# Side-chain replacements in a minibinder against dihydrofolate reductase

The target is dihydrofolate reductase from Candidatus Nitrosacidococcus.

Target sequence: MAISLVVAMDNNCLIGNQNKLPWKLPADLKYFRKLTIGKSVLMGRKTYESIGHPLEGRENIILTNNSRYIVKKCTIINSLKDVLQIAQEKKLMVIGGASIYEQMLTYAQNIYLTHIHGEFHGDSWFPYFDKKVWSEVWKESYHPNERNPYSYDFIKLVKLA

Starting binder: MKEELFKKLFKEAFEYVEKVIEKLKEKGIEARISDIRPYLGTDKGLFIYYVFLLLYDKNGKEYELDVEVKFDLKDYQ

Co-folded model of the target and the binder:
């Protein structure tokens, strides 16, 4: 079962502001595409609606309790059990929001974490996770530039057995 | 942000990007939307759609174009 979380967060684990990005960081969006292209992405309904368009070159899977929810070119799933069944056969990249991260965290083997150095305004946070269970196996740090006005790190965490 | 305003801003941003795609096609460049992401900043007046386009020239070579569609929310009270 290959489940990975893909998430960007600030110093306080903030991930969103009204289902929108709290920071202007296009380098992370390019990295996000690199991580997810050619794979299956799992998201909640509100996250999909904030994006508003299927992510090109990826299988878009939406987890929602609304059994009547339909989006053209997207796969709609109504239960965690069905998500876990899909994860038996495919690499699954979990892209949010907070509720979906919380449901999937115990099943995940990897977290691709972007740490944005700062404290932003928002209303959505990444769930608690026990740092003793996760090992940082890779980290790459970047300084601010004109288009990316914050320091940030790309980090890969792997769950310890 | 109210859901109705969000839908209006998405429609406006999408229509702008479609016009960009049409102009590129007139110059022989095919374009597709790869990703759209909304930003709602610490400044309550600023909202941005980031739109990543994939462009293909006549030889099939792929390029990326970043488009920022900016809205001043004060104009939409």

All structures and binding outcomes here are predicted, and none is measured.

## Strand 1 and its neighbours

The mutant combining M1A, I33V, D35V and Y39N appears highly detrimental to predicted binding. It cannot be placed reliably on the target. Losing the binder's Asp35 salt bridge to target Arg58, or its Tyr39 ring against target Pro22, Trp23 and Lys24, could contribute.

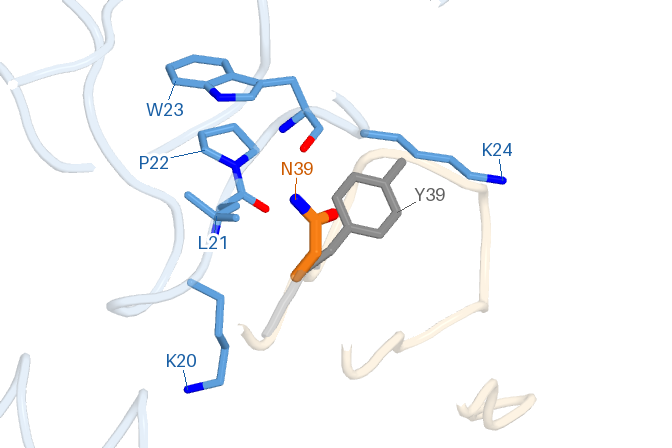
Y39N overlaid on the earlier pose near target Pro22, Trp23 and Lys24, with the old side chain gray, the new one orange and target residues blue. These views use one predicted model apiece and draw its polar contacts as dashes; the description keeps to bonds found in a majority of the models.

For P38L with D66E, the computed call is much worse. Leucine keeps proline's contacts with target Lys20, Leu21 and Ser50, while binder Glu66 trades salt bridges with target Lys30 and Arg147 for one with Lys24. Binder Phe6 also leaves target Ser50, so the bulkier leucine may disturb the local fit.

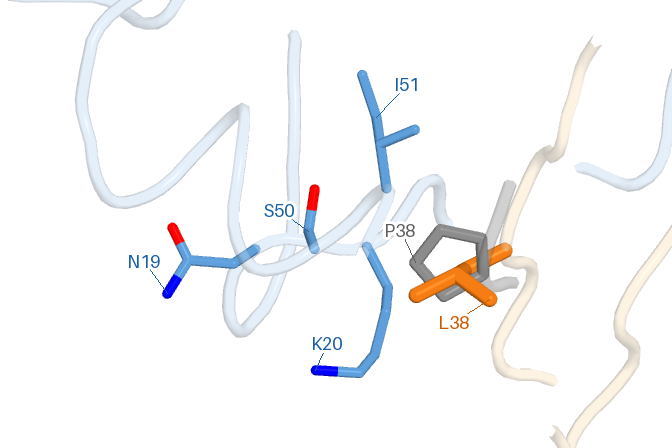
P38L near target Lys20 and Ser50.

I36V with F52M is predicted to boost binding, and this mutant becomes the incumbent. Binder residue 36 moves its contact from target His53 to Ile51, and methionine retains phenylalanine's packing against target Leu29 and Lys30. Binder Tyr50 gains target Pro26 and a hydrogen bond to Arg147. Slimmer side chains may let the sheet settle better, though neither replacement is tested alone.

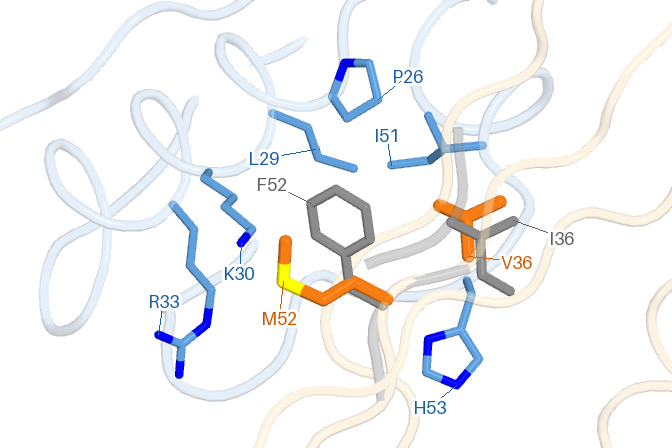
F52M and I36V near target Leu29, Lys30, Ile51 and His53.

Carrying K2W and E68W, the binder forms a weaker modelled interaction than the incumbent. Binder Trp2 finds no stable partner, and Trp68 merely grazes target Pro26. Losing glutamate's salt bridge to target Lys24, along with the hydrogen bond from binder Tyr50 to target Arg147, plausibly explains the decline.

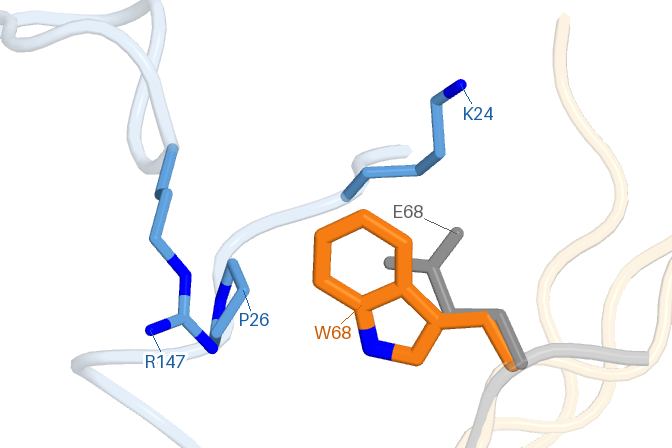
E68W near target Lys24, Pro26 and Arg147.

In the F14W and I33T mutant, the predicted interaction is greatly weakened. Tryptophan still lies against target His53, but threonine exchanges that contact for a backbone hydrogen bond to target Arg33. The binder shifts, and its Ser34 loses hydrogen bonds to target Arg33, Glu56 and Arg58. New salt bridges from the binder's helix evidently do not compensate.

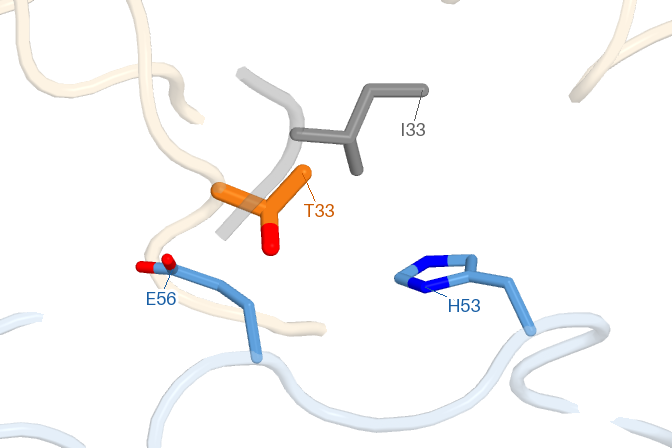
I33T near target His53 and Glu56.

## Strand 1 between target Leu21 and His53

The predicted outcome for R37M, relative to the incumbent, is a wash, so it is not retained. Methionine keeps arginine's contacts with target Leu21 and Leu29 but loses Phe32. This nonpolar patch seems to use the side chain's length without requiring its charge.

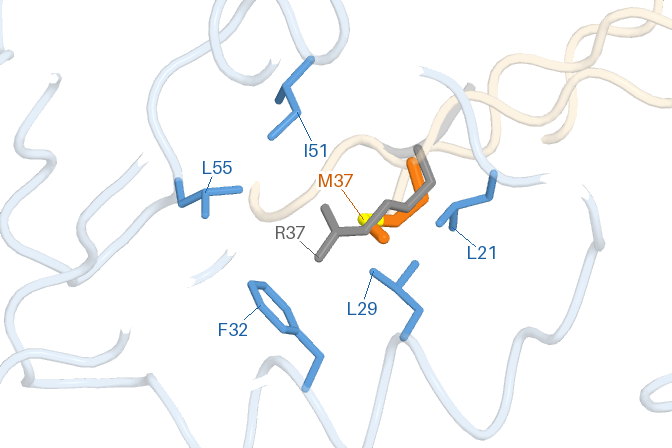
R37M near target Leu21, Leu29 and Phe32.

P38R with Y39Q appears severely detrimental to modelled binding, leaving no dependable complex. Arginine would put a large positive group near target Lys20, and glutamine removes the ring lying against target Leu21, Trp23 and Lys24. Either could be responsible.

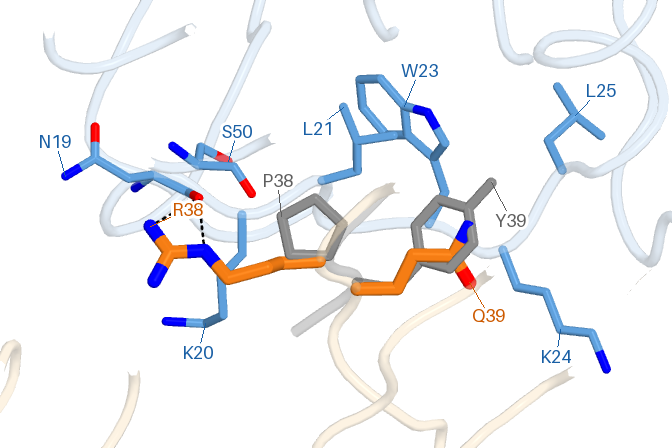
P38R and Y39Q near target Lys20, Leu21, Trp23 and Lys24.

For R37K, the computed call is worse. Lysine touches the same target residues as arginine, Leu21, Leu29 and Phe32, so the contacts do not explain the loss. Its concentrated charge may suit this patch less well than arginine's diffuse charge or neutral methionine.

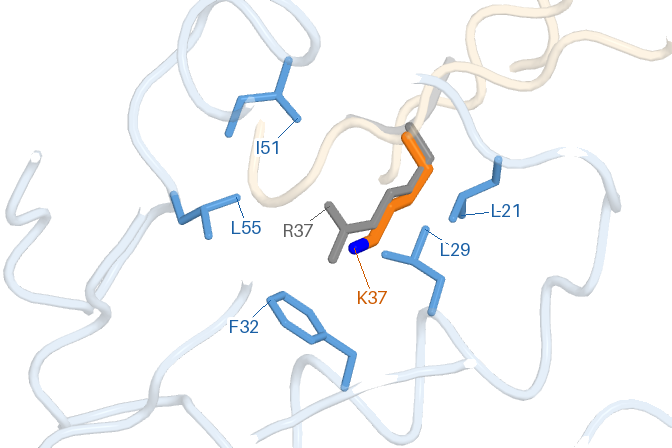
R37K near target Leu21, Leu29 and Phe32.

I33H with L54S is predicted to compromise binding badly, and the binder's position becomes uncertain. Both replacements make a hydrophobic residue polar: binder Ile33 rests against target His53 in the incumbent, and binder Leu54 against target Arg33.

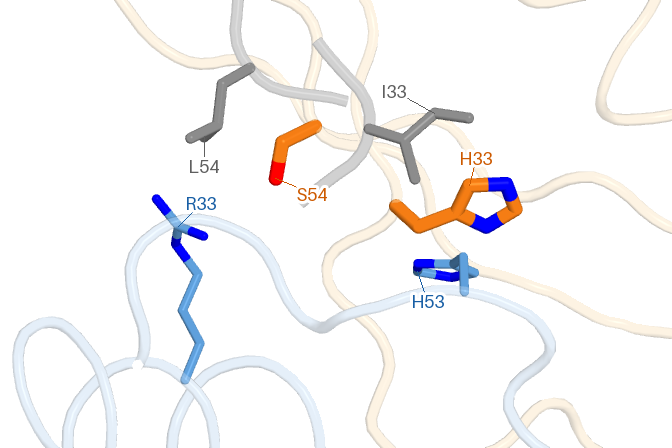
I33H and L54S near target Arg33 and His53.

Carrying R32H, V36A, L54F and E64D, the binder has a far weaker computed interaction and no credible placement. Histidine and aspartate shorten the side chains that form salt bridges with target Glu56 and Lys30. Alanine offers less surface to target Ile51, while phenylalanine adds bulk beside target Arg33. These effects cannot be separated.

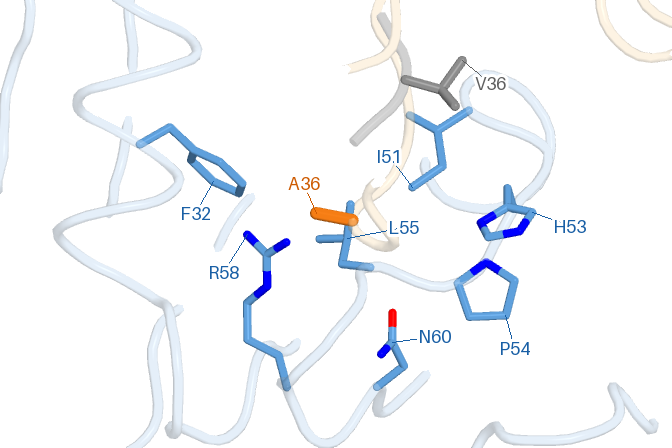
V36A overlaid on the earlier pose near target Phe32, Ile51 and Leu55.

## The target's Asn17 to Pro26 segment

In the Y50W and E68D mutant, the predicted interaction is weakened. Tryptophan extends tyrosine's packing from target Pro26 and Leu29 to Lys24 and Leu25, but drops the hydrogen bond to Arg147. Aspartate keeps the salt bridge to target Lys24 without glutamate's packing. The wider aromatic contact apparently fails to offset these losses.

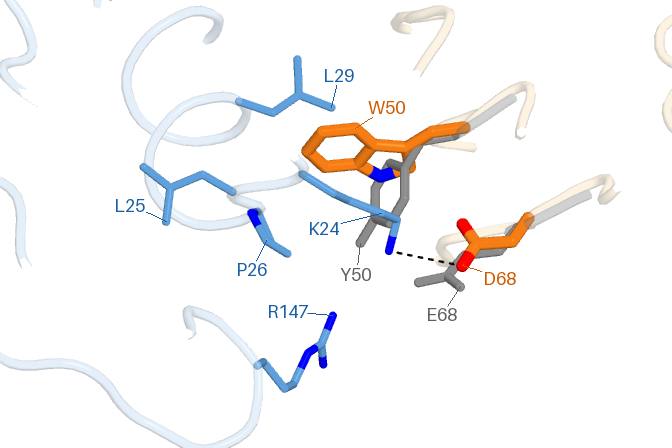
Y50W and E68D near target Lys24, Pro26, Leu29 and Arg147.

The computed outcome for F14N, I33V, V36P and L40Y together is a heavy loss, with no trustworthy binding geometry. Asparagine and valine reduce the nonpolar surface facing target His53, and proline may distort strand 1. Tyrosine enlarges a binder residue that lies against target Asn17, Gln18 and Lys20 and shares backbone hydrogen bonding with Leu21.

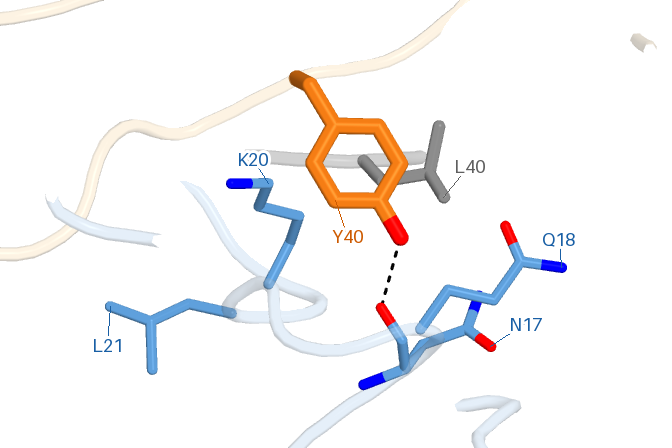
L40Y near target Asn17, Gln18, Lys20 and Leu21.

G41L appears beneficial to predicted binding and joins the incumbent. Glycine only brushes target Pro22, whereas leucine reaches target Trp23 and Lys24. As the sole replacement it accounts for the gain, probably by covering hydrophobic surface that glycine leaves unused.

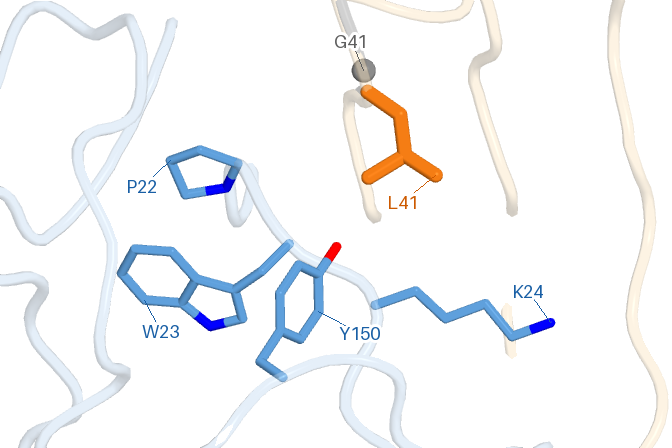
G41L near target Pro22, Trp23 and Lys24.

## The helix and the sheet's flanks

For Y49Q with D66E, the computed call is no difference, and the incumbent stays. Glutamine loses tyrosine's hydrogen bond to the backbone of target Ile51, while glutamate preserves the salt bridges to target Lys30 and Arg147. This tolerance points to P38L as the likelier cause of the earlier loss involving D66E, although the backgrounds differ.

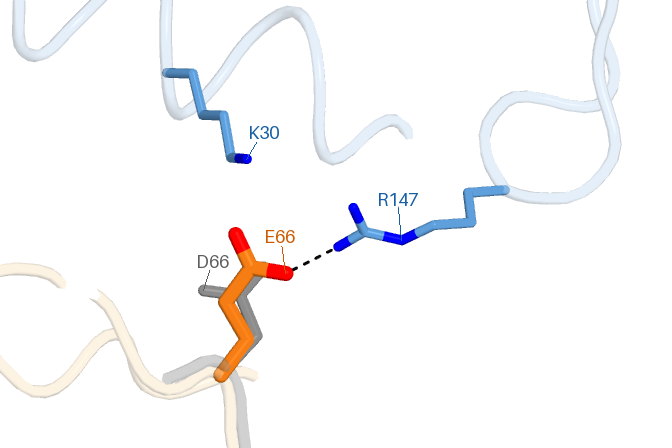
D66E near target Lys30 and Arg147.

K2S, F10Q, R37M and T42A together are predicted to boost binding, and all are carried forward. In the binder's helix, Gln10 exchanges phenylalanine's contact with target Gly52 for hydrogen bonds to the backbone of target Glu49 and Ser50, while Phe14 picks up Gly52. Methionine again meets target Leu21 and Leu29, and binder residues 2 and 42 remain marginal. Since R37M alone is neutral in the earlier background, F10Q is a plausible but unproven source of the gain.

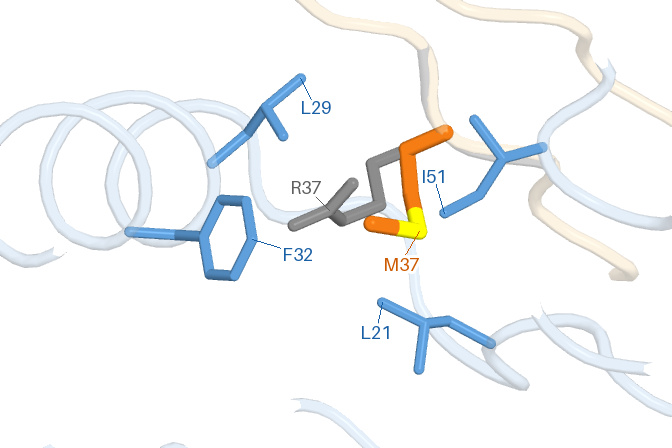
R37M near target Leu21, Leu29 and Phe32.

Carrying Q10N, I33V, L41Y and D66N, the binder forms a much weaker modelled interaction than the incumbent. The shorter Asn10 loses the hydrogen bonds to the target backbone, and neutral Asn66 forfeits the salt bridges to target Lys30 and Arg147. Valine still meets target His53, and tyrosine keeps target Trp23 and Lys24 while adding a backbone hydrogen bond. The lost polar contacts are therefore the likelier explanation.

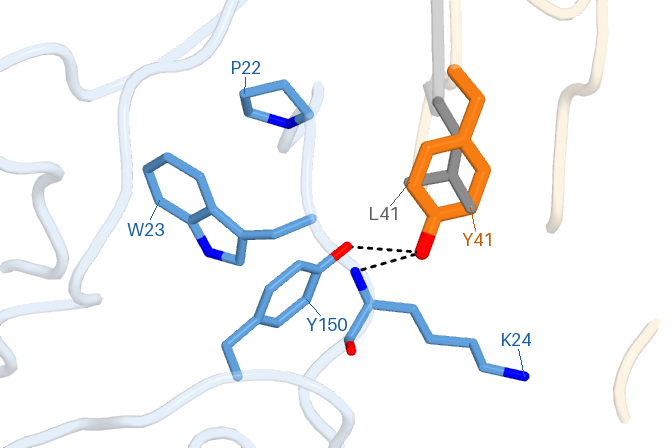
L41Y near target Pro22, Trp23 and Lys24.

## What the target wants from a binder

The best design carries K2S, F10Q, I36V, R37M, L41 in place of glycine, T42A and F52M. It is predicted to bind far better than the starting binder, with a confidently modelled interface.

Final binder: MSEELFKKLQKEAFEYVEKVIEKLKEKGIEARISDVMPYLLADKGLFIYYVMLLLYDKNGKEYELDVEVKFDLKDYQ

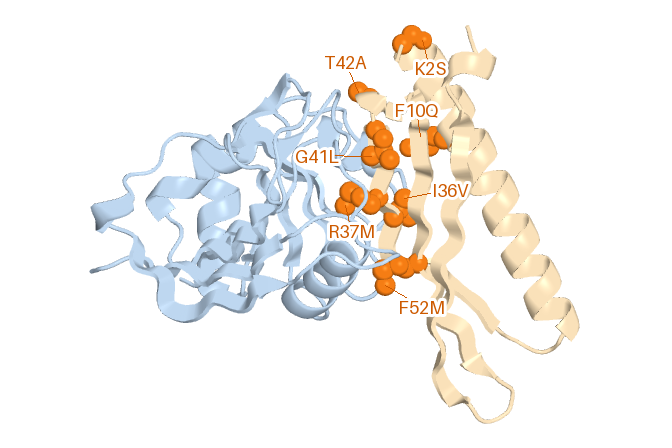
The final complex, with the target pale blue, the binder pale orange and side chains that differ from the start as orange spheres.

The predictions favor an interface built on the binder's first strand, with Ser34 hydrogen-bonding to the backbone of target Glu56, and Pro38 and Leu40 to that of target Leu21. Along this strand they favor Ile33 against target His53, compact Val36 against Ile51, methionine or arginine at 37 against Leu21 and Leu29, and Tyr39 and Leu41 against Trp23 and Lys24. Beside it, binder Met52 covers target Leu29 and Lys30, and binder Tyr50 combines packing with a hydrogen bond to target Arg147.

Around this core, the models favor acids at binder positions 35, 64, 66 and 68, facing target Arg33, Arg58, Lys30, Arg147 and Lys24. They also favor a polar side chain at binder position 10 long enough to reach the backbone of target Glu49 and Ser50.

They disfavor lysine at binder position 37. On the less certain evidence of combined replacements, it is also best to avoid bulk at 38, loss of the ring at 39, changes to Ile33, tryptophan at 50 and removal of charge at 66 or 68.